Nanobody edits against a Streptomyces GlxA family regulator

The target is the transcriptional regulator GlxA family protein with amidase domain from Streptomyces, possibly just one domain of it: MAQQHSHTGELRDGPQPGYPRSLRAALAFIEANLAEHISLGGIAGAAGCSPRTLSSAFRGRLGPSPMSYVRNLRLDRIREDILASSDPVGTIAYRWGVSHLGRFAGEYRDRFAELPSDTAARR

The starting nanobody, numbered sequentially and not by an antibody scheme, is: QVQLQESGGGLVQAGGSLRLSCAASGSIEDFDITGWYRQAPGKQRELLASILSSGLPLYADSVKDRFTISRDNAKNTVYLQINSLKPEDTAVYYCNSLYIDSSGTMYDYWGQGTQVTVSS

Backbone model:
């Protein structure tokens, strides 16, 4: 009865109507502007959809909200730059659009299980 | 033709751990997004974690820090590590890989699912 399990567990493969252009545009906008100020409204505008629709698409396909996605990507780029240079951690963080260094340090630790200063100590 | 094959499910005691695997075969090796979902009986499918082609791991805002998604590019396989399992984690777990072509058309590919059952 393998065909019954296949039919029960299988969703439709293939092209999806809906928001693929909006998601692709949002991701492209974030990538292009990552080192600058980014707002939810700015991403939604670039995606051609409402902030609510944008957030639903992010939750449904990526996991985090749009602004959490931006934060995650910035944290990864900051870690890469800390490891690749001798610049002060604060300088690197500001270069990637961080506005609150205390909050940044906590978010960094939550993602990487160490402080930015700990990462820098290993360069 | 693209196929996704999940493995690693099974019966496990509460507090235990499982590593789920999603192996992709076929002509597409650079999916834009691969995600792990689950669906319990009578509930809607929920996204748990995703990983981008760049390797960036992402987690649903509501997911506790018990999940870790990772990729092995040499094996074209995406993993979901689930720790501290609870009976409410009982569900069928699915992987989905999303390919977005140059025209912007989005193609979903789903695996068949792997059952995770957590006994108390």

All structures and binding outcomes here are computational predictions, and none has been measured.

Would I33A/S102A be considered an affinity-maturing change? No, predicted affinity falls far below that of the parent, meaning the best design so far. The binder's Ile33, in CDR1, rests against target Leu62, while Ser102 in CDR3 has no lasting contact. The mutant cannot be placed reliably on the target. Trimming a hydrophobic contact is a plausible cause, but the two edits cannot be separated.

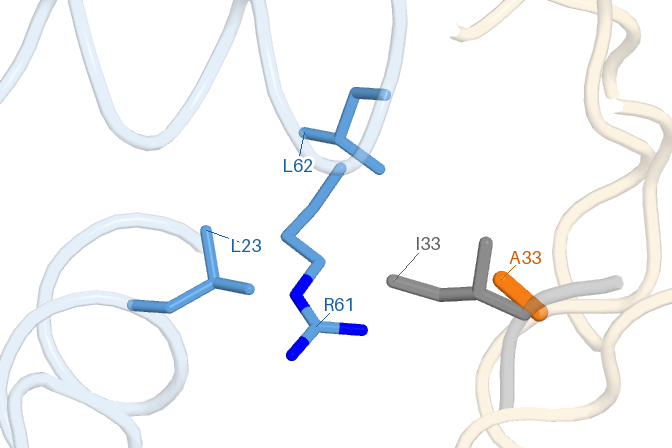
I33A laid onto the parent's pose near target Leu23, Arg61 and Leu62, with the old side chain gray, the new one orange and target residues blue. Throughout, dashed lines are the polar contacts of just the one model drawn; a bond that most other predictions lack is treated as absent in the text.

Is the T105N mutant affinity-enhancing, affinity-reducing or neutral? Affinity-reducing, by prediction. Thr105 in CDR3 has no consistent target partner, yet asparagine leaves the binding mode uncertain. The contacts do not explain this, though losing a branched side chain might alter the loop's shape.

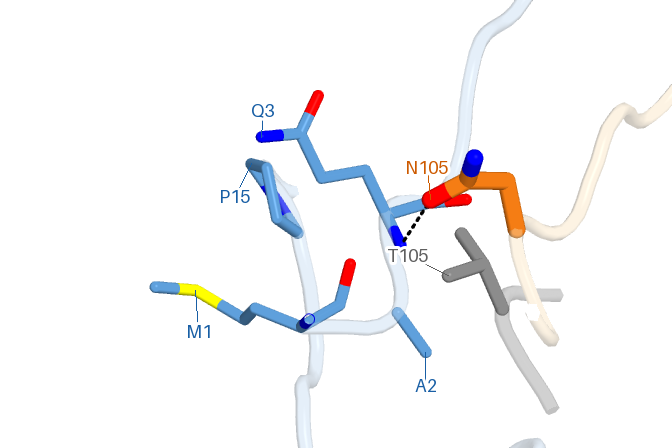
T105N beside target Met1, Ala2, Gln3 and Pro15.

Is L58P worth making? Probably not; binding is predicted to fall sharply. Leu58 in CDR2 lies against the target's Leu62, Pro64 and Tyr69, a largely nonpolar patch well suited to leucine. With proline, no dependable complex emerges. Proline has less reach and constrains the backbone, and either could spoil the fit.

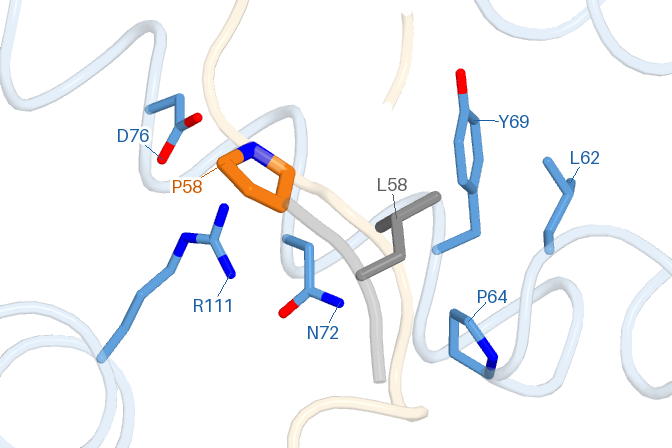
L58P laid onto the parent's pose, with target residues including Leu62, Pro64 and Tyr69.

Does N96S tend to improve or spoil binding? It is predicted to spoil it badly. Asn96, at the base of CDR3, only grazes target Arg61, and the serine mutant has no clear placement. So faint a contact hardly explains the loss; asparagine may instead help support the loop.

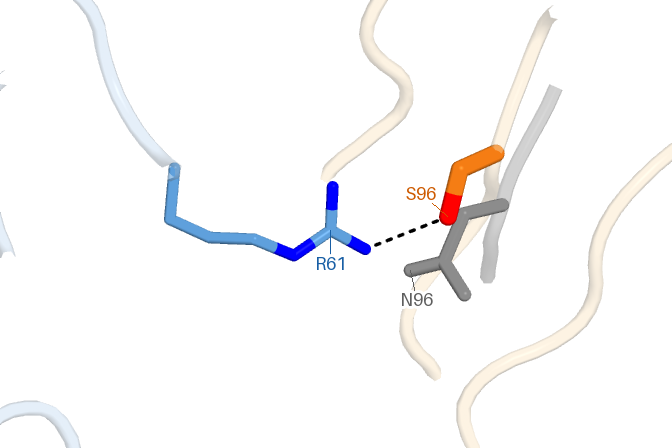
N96S near target Arg61.

Would L58W/Y59P mature affinity? No, it erodes predicted affinity. In CDR2, Leu58 covers the target's Leu62, Pro64 and Tyr69, while Tyr59 just brushes Gly63 and Pro64. The mutant's docking is uncertain. Tryptophan may fit the patch poorly, or proline may distort the neighboring backbone.

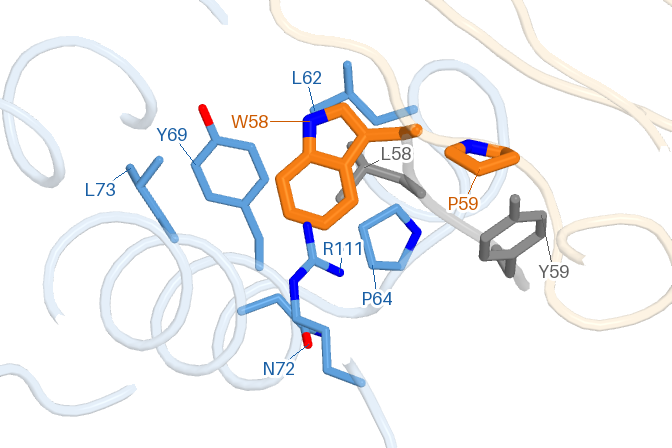
L58W/Y59P with target residues including Leu62, Pro64 and Tyr69.

How should Y99K be classified? As affinity-enhancing in the prediction, and it becomes the parent. Neither tyrosine nor lysine at this CDR3 position holds a target contact, but the binder shifts. Its Ile100 and Met106 gain contact with target Leu23, while Leu47 leaves target Gly60 and Met106 leaves target Pro20. The benefit appears indirect, perhaps from how the loop settles against that helix.

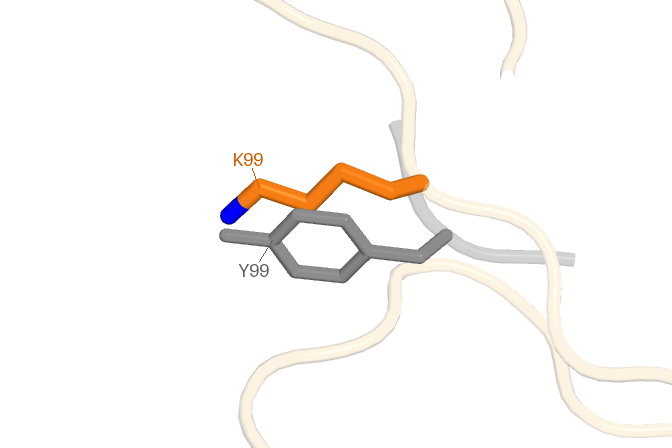
Y99K, with no target residue close enough to draw.

Is L56Y worth adopting? Not for binding; little change is expected, so leucine stays. Leu56 in CDR2 leans on the target's Tyr69 and Leu73. Tyrosine keeps Leu73, gives up Tyr69, lies against Asp76 and hydrogen-bonds to Asp76 and Arg111. Binder Thr105 also meets target Pro15. The new polar bonds may only repay the lost packing and the cost of shedding water.

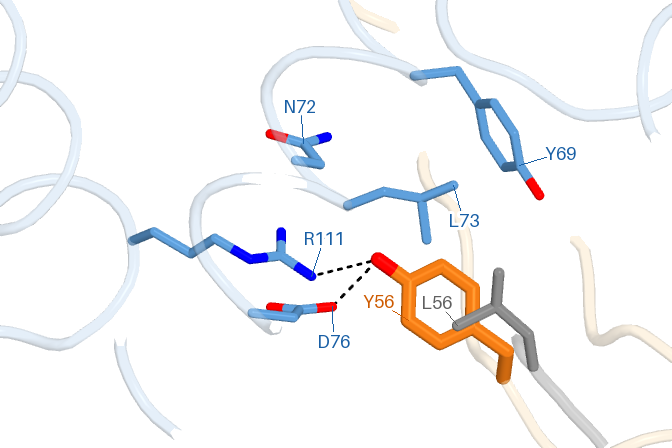
L56Y among target Tyr69, Asn72, Leu73, Asp76 and Arg111.

Does I100W/G104D help or harm binding? It is predicted to help, and both CDR3 edits join Y99K in the parent. Ile100 lies against the target's Leu23 and Arg24, with a backbone hydrogen bond to Arg24. Tryptophan keeps the packing and hydrogen-bonds instead to the backbone of target Pro20, as its ring NH allows. Gly104 only skims target Arg21, whereas aspartate forms a salt bridge with Arg24. Binder Met106 trades target Tyr19 and Leu23 for Pro20. Both edits suit this partly greasy, partly basic helix, but neither can be credited alone.

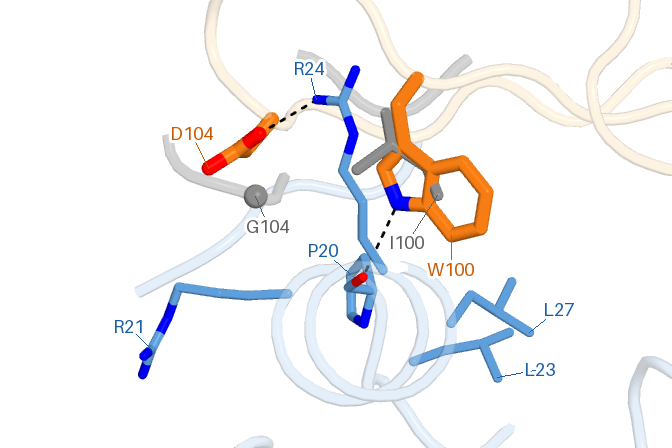
I100W/G104D beside target Pro20, Arg21, Leu23, Arg24 and Leu27.

Would D104Q count as affinity maturation? No, predicted affinity drops steeply. Neutral glutamine cannot keep Asp104's salt bridge to target Arg24. The binder adopts a different pose, in which Gln104 merely brushes the target's Phe29 and Asn33. The charge pair seems to help anchor CDR3.

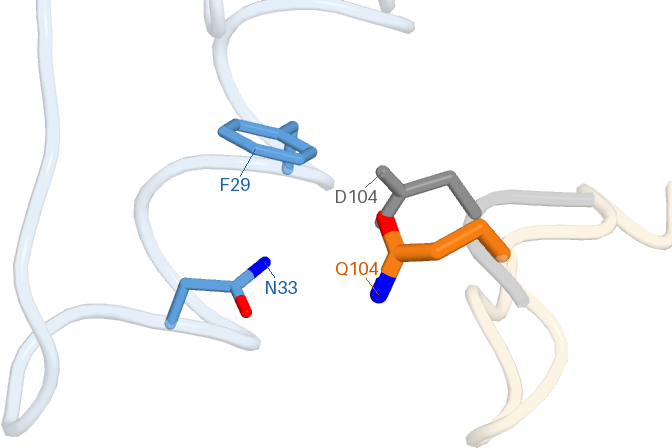
D104Q with the parent laid onto the new pose, near target Phe29 and Asn33.

Is L56N enhancing, reducing or neutral for affinity? Reducing, as modelled. In this parent, Leu56 nestles against the target's Tyr69, Leu73 and Asp76. Asparagine makes only glancing contact with them, and binder Pro57 loses its backbone hydrogen bond to target Arg111. Since tyrosine is tolerated here, the site probably wants a sizeable nonpolar surface.

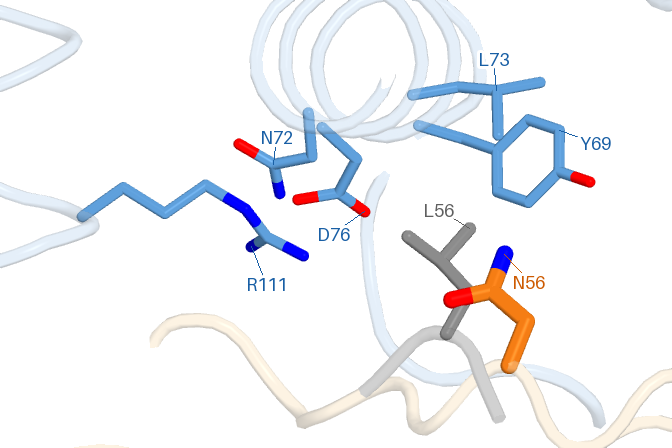
L56N among target Tyr69, Asn72, Leu73, Asp76 and Arg111.

Is D108E worth it? Not for binding; no real change is expected, and aspartate stays. Asp108 in CDR3 forms a salt bridge with target Arg61, hydrogen-bonds to Gln4 and pairs backbone to backbone with His5 and His7. Glutamate keeps the salt bridge but exchanges the other partners for target Gly14 and Gln16, while binder Tyr109 meets target Asp13. Either acid can evidently reach Arg61, and the target's N-terminal stretch appears adaptable.

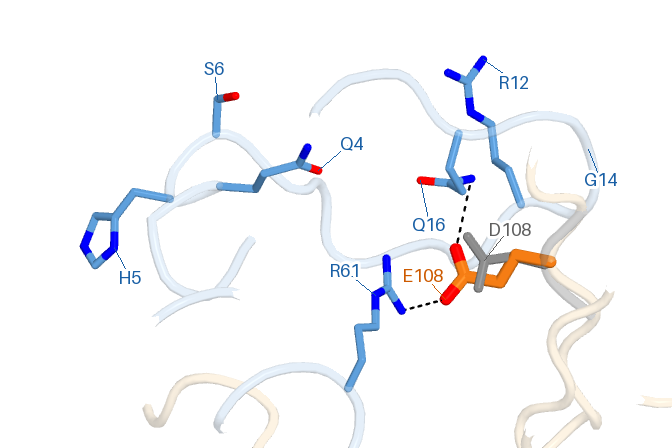
D108E with target residues including Gln4, His5, Gly14, Gln16 and Arg61.

Does Y59I/N96W improve or spoil binding? It spoils it severely in the prediction. Tyr59 in CDR2 lightly touches the target's Leu62, Gly63 and Pro64, and Asn96 in CDR3 grazes Arg61. Neither replacement holds a contact, and the pose moves. Together with N96S, this hints at a structural role for Asn96, although Y59I may share the blame.

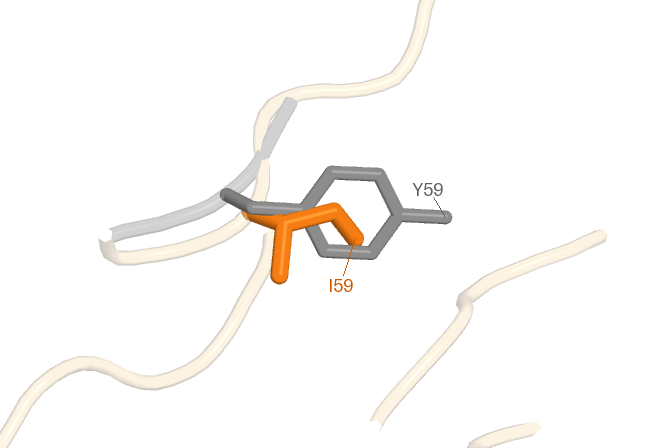
Y59I with the parent laid onto the new pose and no target residue close enough to draw.

Would D101S mature affinity? No, predicted affinity stays about flat, and the edit is not kept. Asp101 in CDR3 hydrogen-bonds to target Arg24 through its backbone. Serine has no persistent contact, but binder Asp104 gains a salt bridge to target Arg21, which may compensate. The charge at 101 appears dispensable.

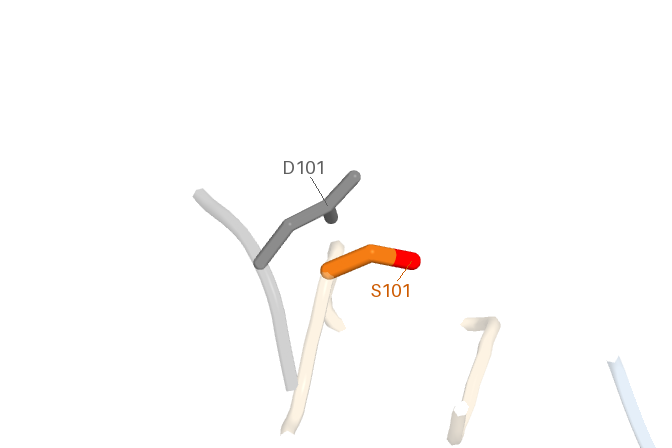
D101S with the parent laid onto the new pose and no target residue close enough to draw.

Where does D104Y fall: enhancing, reducing or neutral? It is predicted to be strongly affinity-reducing. Tyrosine removes the salt bridge to target Arg24, and no trustworthy binding mode remains. Glutamine also fares poorly here, so the missing negative charge is the likeliest common cause.

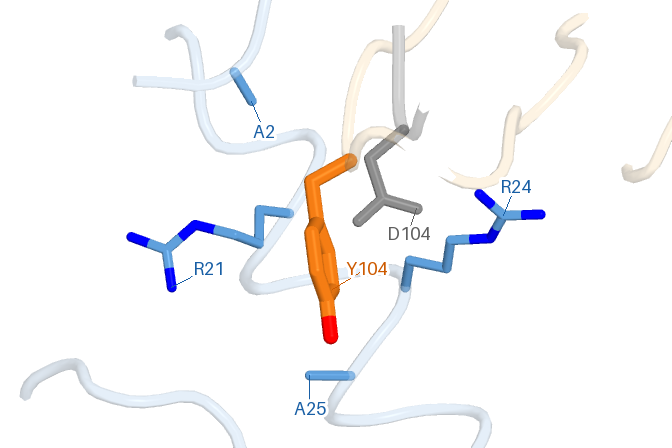
D104Y laid onto the parent's pose, near target Ala2, Arg21, Arg24 and Ala25.

Is L58Y/L98W worth trying? Probably not; a large loss of binding is predicted. Leu58 in CDR2 fits against the target's Leu62, Pro64, Tyr69 and Asn72, and Leu98 in CDR3 rests on Arg61. With both enlarged to aromatics, the binder cannot be docked with confidence. Crowding is plausible at either site.

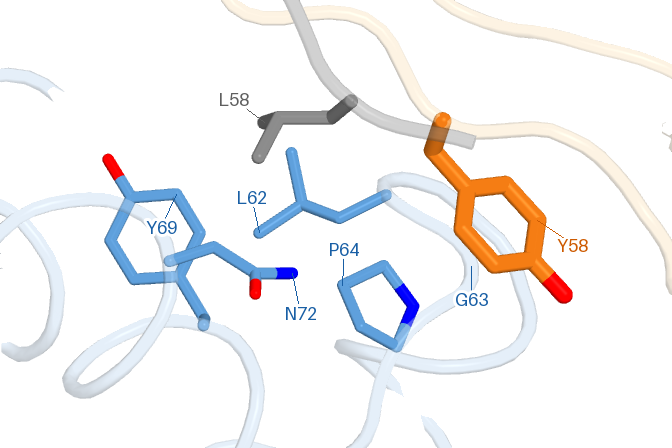
L58Y beside target Leu62, Gly63, Pro64, Tyr69 and Asn72.

Does L98Y tend to improve or spoil binding? It tends to spoil it, by prediction. Like leucine, tyrosine lies against target Arg61, but binder Trp100 loses its hydrogen bond to the backbone of target Pro20. The larger ring may disturb the seating of CDR3, which would also fit the result with tryptophan at 98.

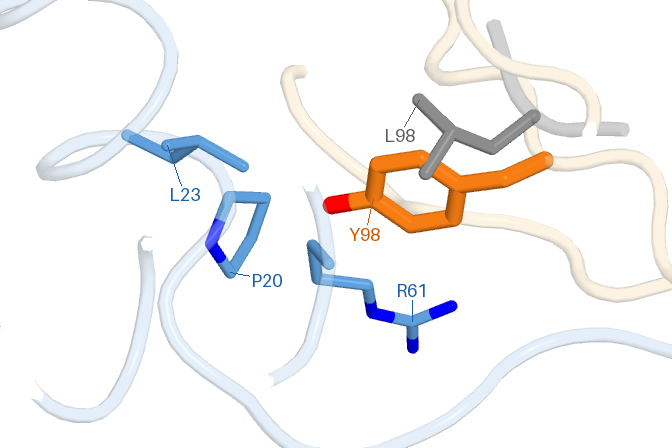
L98Y near target Pro20, Leu23 and Arg61.

Would L52Y be an affinity-maturing edit? No, it greatly erodes predicted affinity. Leu52 in CDR2 sits against target Tyr69, and the mutant has no convincing placement. A longer, rigid ring with a polar tip may not fit where leucine does.

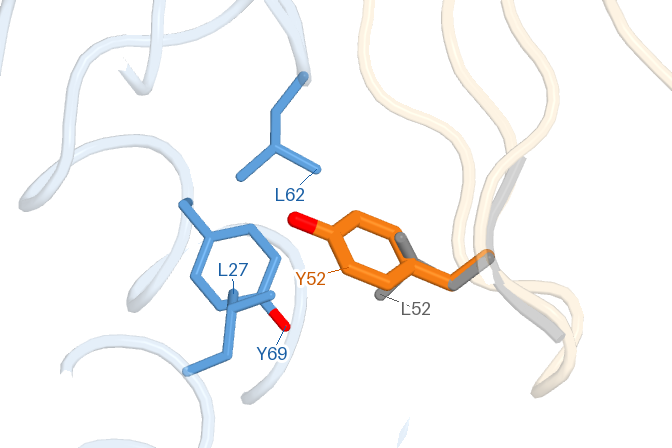
L52Y laid onto the parent's pose, near target Leu27, Leu62 and Tyr69.

How would M106D be classified? As neutral in the prediction, so methionine stays. Met106 in CDR3 pairs its backbone with the target's Gln3 and His5 and contacts Gln4 and Pro20. Aspartate keeps only Pro20, and the pose shifts. Binder Leu56 leaves target Asp76, and the hydrogen bonds from binder Pro57 to target Arg111 and from Trp100 to the target's Pro20 disappear. The contacts do not explain why this costs so little, but it suggests that losing those bonds is not the whole story for L56N or L98Y.

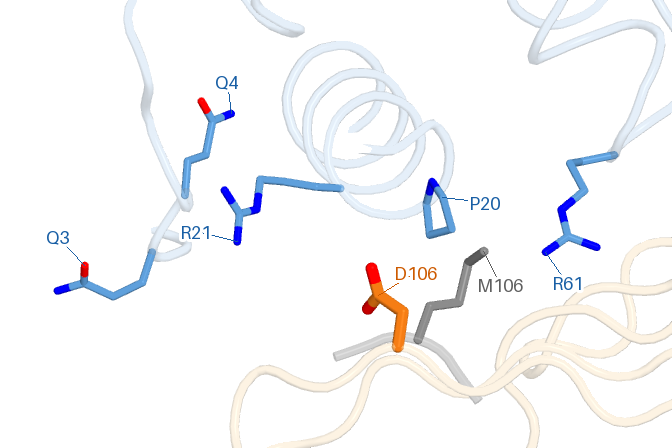
M106D near target Gln3, Gln4, Pro20, Arg21 and Arg61.

The best design overall carries Y99K/I100W/G104D, has a confidently modelled interface and is predicted to bind far better than the start: QVQLQESGGGLVQAGGSLRLSCAASGSIEDFDITGWYRQAPGKQRELLASILSSGLPLYADSVKDRFTISRDNAKNTVYLQINSLKPEDTAVYYCNSLKWDSSDTMYDYWGQGTQVTVSS

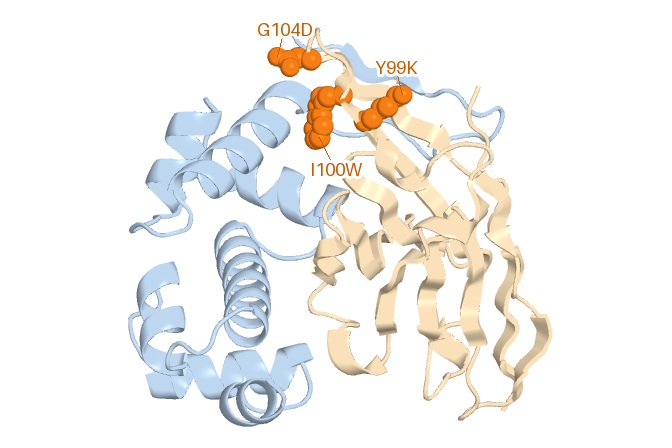
The final complex, with the target pale blue, the binder pale orange and the side chains that differ from the start as orange spheres.

The predictions favor a binder whose CDR3 meets the target helix bearing Pro20, Leu23 and Arg24. They favor aspartate at 104 to pair with Arg24, accompanied by tryptophan at 100 for packing, and lysine over tyrosine at 99, apparently for an indirect effect. Target Arg61 is met by leucine at 98 and an acid at 108, either aspartate or glutamate.

Along the target's surface from Leu62 to Leu73, the predictions favor medium-sized aliphatic side chains: isoleucine at binder position 33 and leucines at 52, 56 and 58, with tyrosine also acceptable at 56. Binder Tyr37 and Ser50 add hydrogen bonds to the target backbone at Gly60 and Leu62, though neither is tested. Contacts with the target's N-terminal stretch appear more negotiable, and binder positions 101 and 106 each tolerate a change.

The edits the predictions disfavor are replacing the acid at 104 with a neutral residue, putting tyrosine at 52 or 98, asparagine at 56 or proline at 58, and probably putting aromatics at 58. They also favor keeping Asn96 and Thr105, where edits prove costly despite little direct contact in the starting design.